The target is a thioredoxin-like fold domain-containing protein from the Terrabacteria group.

Target sequence: MRVLWSAGIWTIASIAKDMSFLMIEIRVFTHPTCVTCPNAIQMVQRLTEQDPQTQMRLISLATVNGREIAKSLSVLSVPTIFVNETRFVGVPKWDDLLEAVEREKHNMPA

Starting minibinder sequence: SDDEFRAMLREFGFDEEEFEENEDEFEEFLNENPEVLLAAPSDDPADIVEHYRRLFESYRAWREARRA

Modelled complex:
């Protein structure tokens, strides 16, 4: 009795086919003790909920791997957010984050 | 700070070596449950301890659920 849900399943499969090719990963460098990181995380989470071409990746400095990635990218403080090559130190303005994401969409293959 | 985080790990019953051996699991937990980071502590020590309590209780529960 769930024939109406076939469209939903088909949509999920279509998204999976495209993810490796068309996703914008927004990396958020954080730490559990970071007082201002919730604002950044909440903002990026809201963006990913509105835009299926984006996904959030949390990188925690509480782990060795997170510290190694931060060192390789010269991340000196948290929160720090990357939209591909665009870096935001601290909590960005919503409009600036959106503009960075929209710019990256124009750089994606048609 | 990282020293503060490690002290809280011990306070809430985690073995530091076991945690370090499973840091990929902790990072997966954070990415699956980002809401645990949305109630970050204020500068009040009581709020900081409560934040860690919720964080580690959530992590422990999440790990147990994966084994079910």
């Amino acid at each position: 009795m769930r024939v109406l849900w076939s469209a939903g399943i088909w949509t999920i499969a279509s998204i999976a086919k495209d993810m490796s090719f068309l996703m914008i990963e927004i990396r958020v460098f954080t730490h559990p003790t970071c007082v201002t990181c919730p604002n950044a995380i909440q903002m990026v989470q809201r963006l990913t909920e509105q835009d299926p071409q984006t996904q959030m990746r949390l990188i925690s400095l509480a782990t060795v791997n997170g510290r190694e990635i931060a060192k390789s990218l010269s991340v000196l403080s948290v929160p720090t957010i990357f939209v591909n090559e665009t870096r935001f130190v601290g909590v960005p303005k919503w409009d600036d984050l959106l503009e960075a994401v929209e710019r990256e969409k124009h750089n994606m293959p048609a | 700070s990282d020293d503060e985080f490690r002290a809280m790990l011990r306070e809430f019953g985690f073995d530091e070596e076991e945690f370090e051996e499973n840091e990929d699991e902790f990072e997966e937990f954070l990415n699956e449950n980002p809401e645990v980071l949305l109630a970050a502590p204020s500068d009040d020590p009581a709020d900081i301890v409560e934040h860690y309590r919720r964080l580690f209780e959530s992590y422990r529960a999440w790990r147990e659920a994966r084994r079910a």

All structures and changes in binding described here are computational predictions, and none has been checked by experiment.

The first variant makes the substitution L55V in helix 4 of the binder, where leucine just grazes target P32. Built from the starting design, it is predicted to be a much weaker binder. The variant has no reliable placement on the target, so its contacts cannot be read. Valine is shorter and less suited to a helix, so lost reach and a less stable fold are both plausible causes. The starting design remains the current lead.

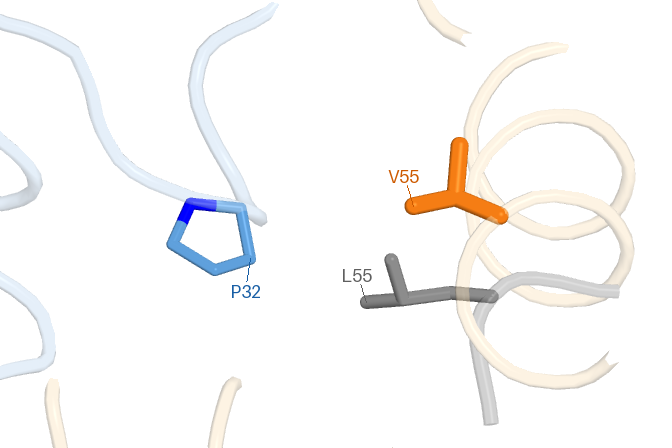
L55V beside target P32, with the old side chain in gray, the new one in orange and the target in blue. Dashes in these pictures mark polar contacts in a single prediction; the description keeps to bonds found in a majority of the models.

Binder N31, in helix 2, rests against target L58 and hydrogen bonds to its backbone. N31L, an exchange of polar for nonpolar, greatly weakens predicted binding and is set aside. No trustworthy bound arrangement emerges. Leucine is similar in size, but its side chain cannot hydrogen bond, which suggests that the amide's link to the target backbone helps position the binder.

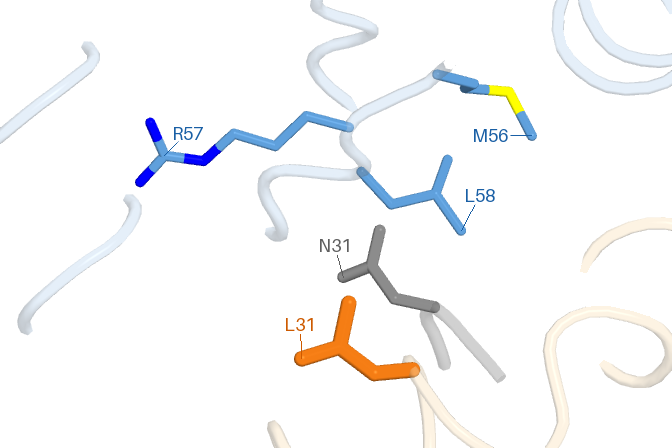
N31L with target M56, R57 and L58.

Binder V49 lies in helix 4 and has no lasting contact with the target. If V49E were made, binding would be expected to improve. The glutamate makes no lasting contact either, so the interface does not explain the gain. An indirect effect is possible, since glutamate favors helices more than valine does. V49E joins the current lead.

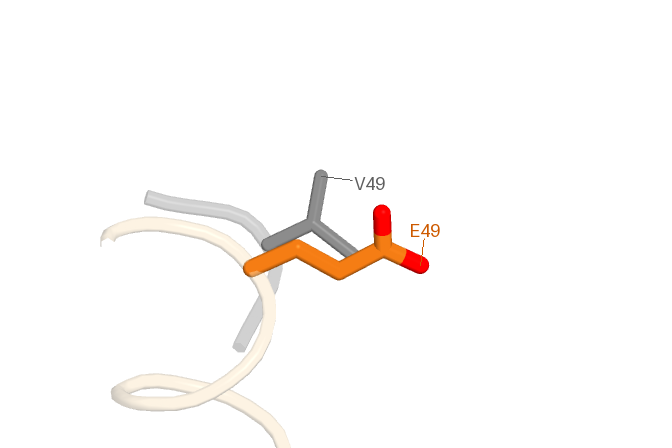
V49E, with no target residue near enough to be drawn.

In the loop after helix 3, binder A40 sits against target P38. When A40P is modeled, the complex is destabilized. The proline finds no steady partner, and binder L38 and L55 lose their packing with target I41 and P32, respectively. Meanwhile binder A39 meets target P38, binder L37 meets target P32, and binder Y52 hydrogen bonds to the backbone of that same P32. Proline restricts the backbone, and with these neighbors it seems to shift the interface unfavorably. The current lead keeps alanine.

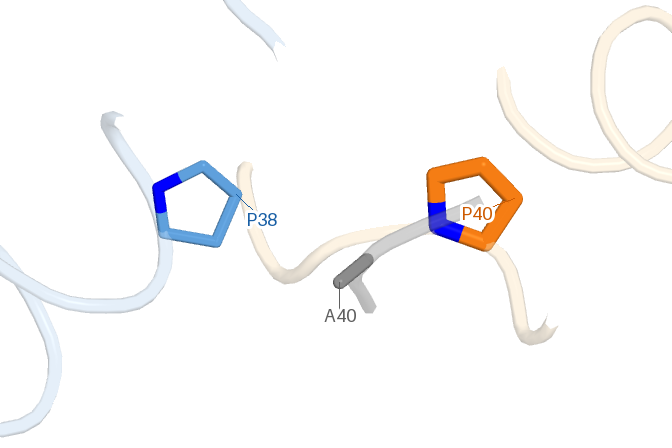
A40P beside target P38.

Binder E23, in helix 2, lies against target T63 and V64 and hydrogen bonds to the V64 backbone. With E23Q, predicted binding weakens, so glutamate stays. Glutamine preserves all of those contacts, leaving the lost charge as the likeliest explanation. A carboxylate is generally a stronger partner for a backbone NH than a neutral amide is, even when the geometry looks alike.

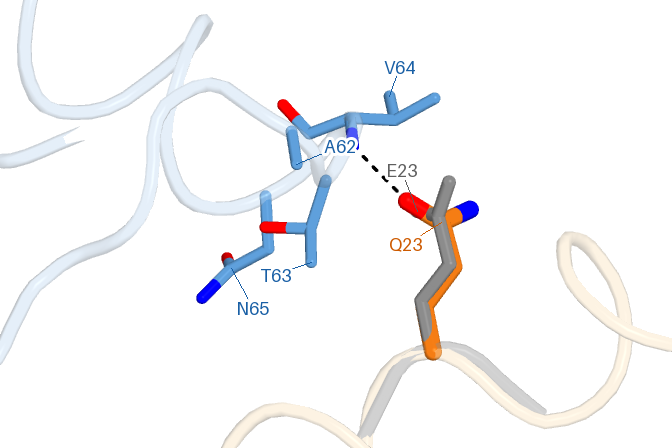
E23Q with target A62, T63, V64 and N65.

Binder D3, in helix 1, does not consistently touch the target. After D3E, the computed affinity is lower, and the substitution is dropped. Glutamate keeps the charge, adds a methylene group and still makes no regular contact. The one new interaction is elsewhere, between binder L38 and target P38, and it does not account for the decline.

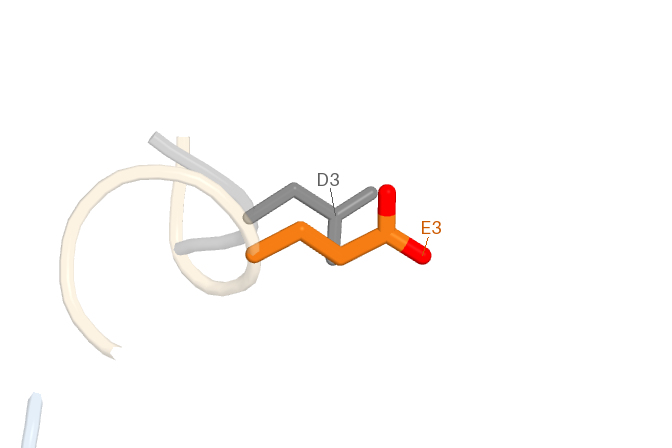
D3E, with no target residue within drawing range.

The L30Q variant, built from the current lead, alters a helix 2 leucine that brushes target L58 and S60. It is predicted to be the weaker binder by far and is discarded. Its position on the target is uncertain. The leucine may support a nonpolar region where the binder's core meets the interface, and a polar amide would be costly to bury there. A light contact does not mean that a position is free to change.

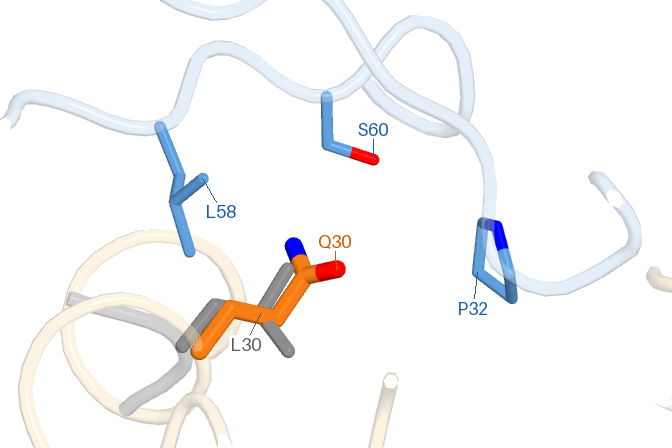
L30Q with target P32, L58 and S60.

Binder H51, in helix 4, hydrogen bonds to the backbone of target P32. H51F, which trades a polar ring for a nonpolar one, greatly strengthens predicted binding. Phenylalanine gives up the hydrogen bond and lies against target P32 and T33. The binder's helix 2 also gains contacts: E23 bonds to the backbone of target N65, F26 packs against target T63, and E27 hydrogen bonds to that threonine. Binder S1 loses its backbone hydrogen bond to target T33.

Aromatic rings pair well with proline, so this target loop probably gains more from nonpolar cover than it did from the histidine's hydrogen bond. The current lead now carries V49E and H51F.

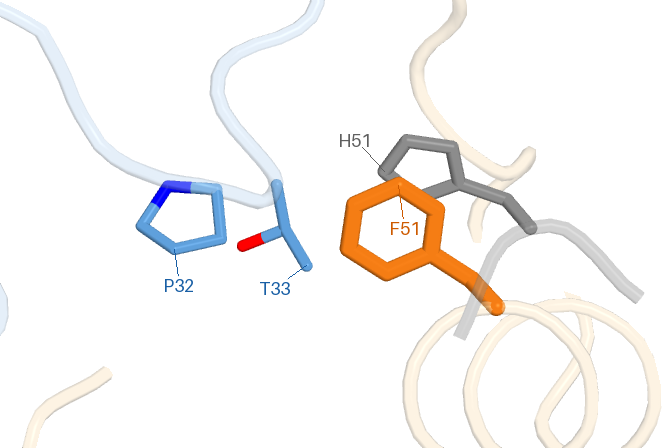
H51F with target P32 and T33.

The next variant combines D2S, A39N, D43G and F51A. Binder D2, in helix 1, forms a salt bridge with target R67. In the binder's loop, A39 skims target P38 and D43 has no regular partner, while binder F51 covers target P32 and T33. If these substitutions were made together, binding would be expected to suffer severely.

S2, N39 and A51 hold no steady contacts, G43 only grazes target V35, and binder L37 loses target P32. Removal of the aromatic ring is a reasonable suspect, but simultaneous changes prevent us from assigning blame. The current lead is unchanged.

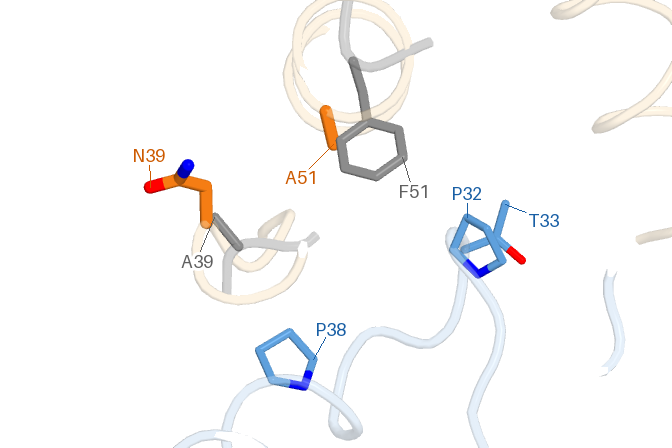
F51A and A39N with target P32, T33 and P38.

Now consider F5R, L38E, A39G and F51L together. Binder F5, in helix 1, contacts target P32 and A62, and binder L38, in helix 3, contacts target I41 and Q42. Binder A39 lightly touches target P38, and binder F51 sits over target P32 and T33. When this set is modeled, the complex is strongly destabilized, and no dependable binding geometry remains. Placing charges at nonpolar contacts, loosening the loop and removing aromatic rings could all contribute. None of the set is kept.

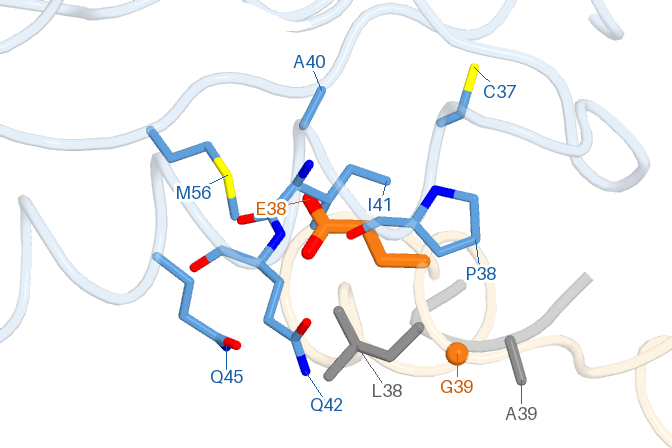
L38E and A39G, with the variant overlaid on the earlier design's pose, beside target C37, P38, A40, I41, Q42, Q45 and M56.

Taken alone, A39N changes the loop alanine at the edge of target P38. With this substitution, predicted binding holds about steady. Asparagine touches that proline just as lightly, and binder N31 picks up packing with target R57. The position appears peripheral enough to accept a larger, polar side chain, so A39N by itself is unlikely to explain the loss seen when it accompanies D2S, D43G and F51A. The current lead stays as it is.

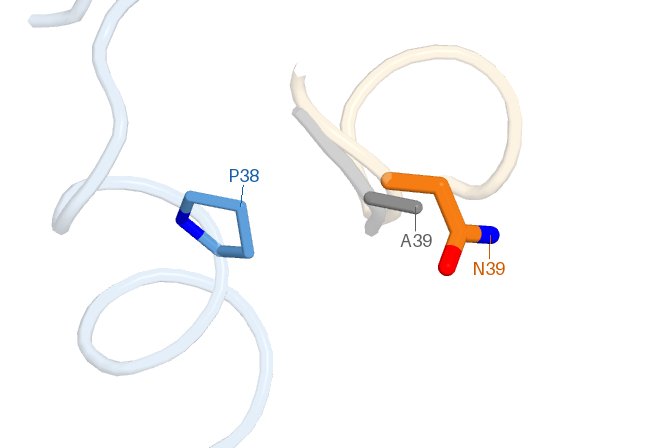
A39N beside target P38.

Binder L37, in helix 3, spans target P32 and I41. After L37A, the predicted affinity is much lower. Alanine makes only glancing contact with target P38 and I41. Binder E27 exchanges its hydrogen bonds to target T63 and N65 for a salt bridge with target R57, binder P41 leaves target T33, and binder L38 gains target P38. The leucine's bulk probably fills a hydrophobic space and helps seat the rest of the interface. L37 is retained.

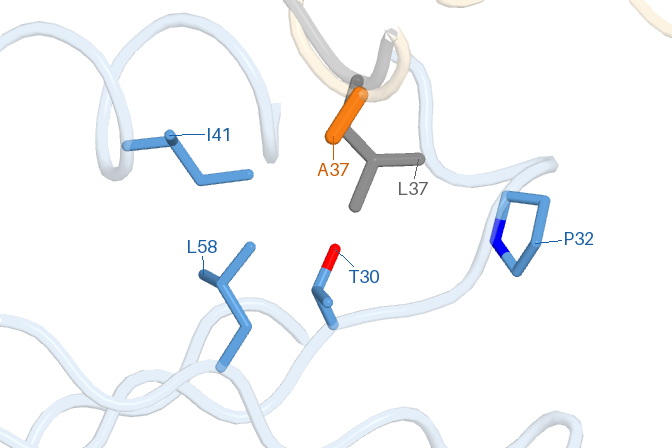
L37A with target T30, P32, I41 and L58.

Another variant built from the current lead combines D2S, A39N, A40P and D43S. Beforehand, binder D2 pairs with target R67, binder A39 grazes target P38, binder A40 packs against that proline, and binder D43 has no lasting contact. The variant is predicted to be the stronger binder.

The new P40 nestles against target T33, C34, V35 and P38, and binder L38 also reaches target P38. S2 only brushes target R67, while N39 and S43 have no steady partners. Recall that A40P alone is unfavorable in the earlier background, which has H51. The accompanying substitutions, or F51, may let the loop adopt a shape in which proline fits, though no single change can be credited. All four enter the current lead.

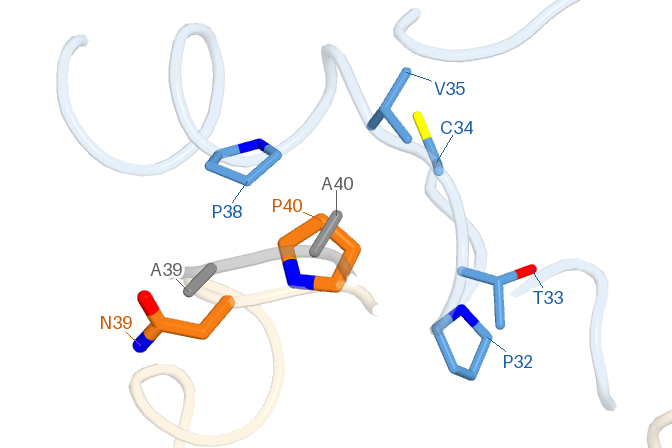
A40P and A39N with target P32, T33, C34, V35 and P38.

In the starting design, binder R6 in helix 1 hydrogen bonds to the backbone of target A62 and lies near the like charge of target R67, but in the current lead it has no persistent contact. R6K, which conserves the charge, leaves predicted binding essentially as it is. Lysine also stays unengaged, which may explain the indifference, although binder E20 gains packing with target V64. Arginine is kept.

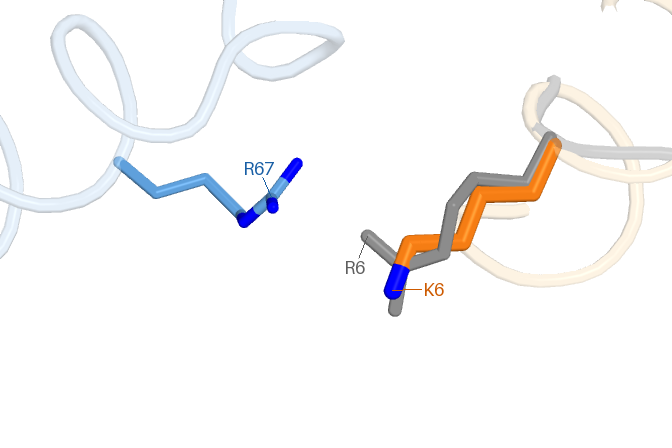
R6K near target R67.

Next come E27S, N31Y, F51I and Y52F in one variant. Binder E27 hydrogen bonds to target T63 and N65 and packs against the latter, and binder N31 holds target L58 through packing and a bond to its backbone. In helix 4, binder F51 covers target P32 and T33, and binder Y52 leans on that threonine. Were these substitutions made, binding would be expected to fall sharply, so they are not adopted.

The variant cannot be placed on the target with confidence. Serine may be too short to reach, tyrosine too bulky to replace the amide, or isoleucine a poor stand-in for a flat ring. These effects cannot be separated from each other or from the loss of the Y52 hydroxyl.

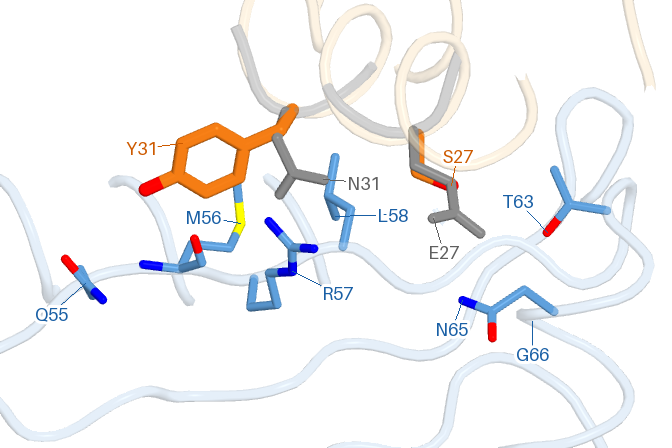
N31Y and E27S, with the variant overlaid on the earlier design's pose, beside target Q55, M56, R57, L58, T63, N65 and G66.

Binder F5, in helix 1, rests on target A62 in the current lead. When F5L is modeled, the complex is greatly destabilized, so phenylalanine stays. Leucine still reaches target A62, and binder Y52 gains target P32. However, binder E27 abandons target T63 and N65 for a salt bridge with target R57, as it does with L37A. The larger ring may help hold helix 2 in register, an effect that its direct contact would not reveal.

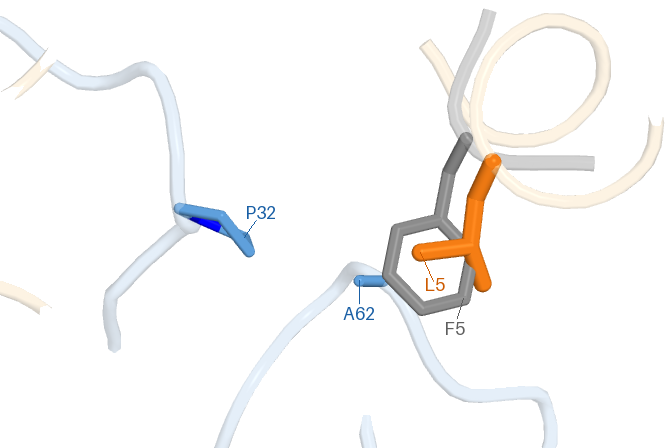
F5L with target P32 and A62.

The best design overall carries D2S, A39N, A40P, D43S, V49E and H51F. It is predicted to bind far better than the starting design, and its interface is modeled with confidence.

Final sequence: SSDEFRAMLREFGFDEEEFEENEDEFEEFLNENPEVLLNPPSSDPADIEEFYRRLFESYRAWREARRA

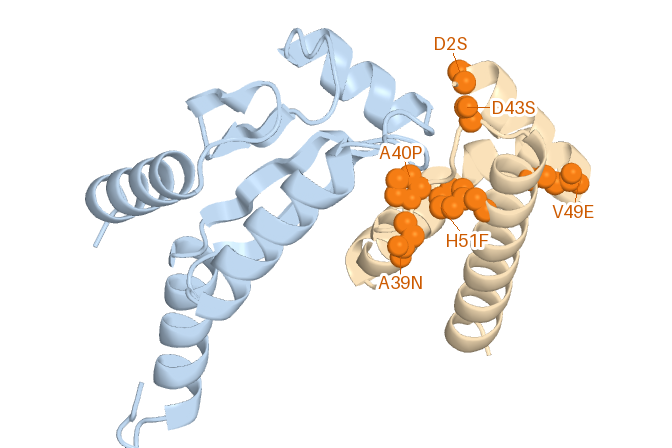
The whole final complex, with the target in pale blue, the binder in pale orange and the side chains that differ from the start as orange spheres.

The predictions favor a binder that covers the target's P32 to V35 loop and nearby P38 and I41 with nonpolar side chains. On the binder, phenylalanine at 51 gives the clearest single gain, and leucine is strongly preferred to the smaller residues tried at 37 and 55. Binder P34, L38, P41 and Y52 add packing, though none is tested alone. Proline at 40 fits this surface in the final sequence, but its value depends on context.

Along target L58 to N65, the predictions favor well-placed hydrogen bonds from the binder: asparagine at 31 for the L58 backbone, a charged glutamate at 23 for the V64 and N65 backbone, and glutamate at 27 directed toward T63 and N65. Binder F5, F26 and L30 appear to give these polar contacts hydrophobic support. Away from the interface, glutamate is preferred to valine at 49 and aspartate to glutamate at 3, for reasons the contacts do not show, while lysine at 6 and asparagine at 39 are tolerated.

The changes to avoid, by these predictions, are shrinking the binder's hydrophobic residues at 5, 37 and 55, making position 30 polar, and removing the charge at 23 or the amide at 31. Giving up the ring at 51 also looks risky, since every combination that does so is predicted to bind far more weakly.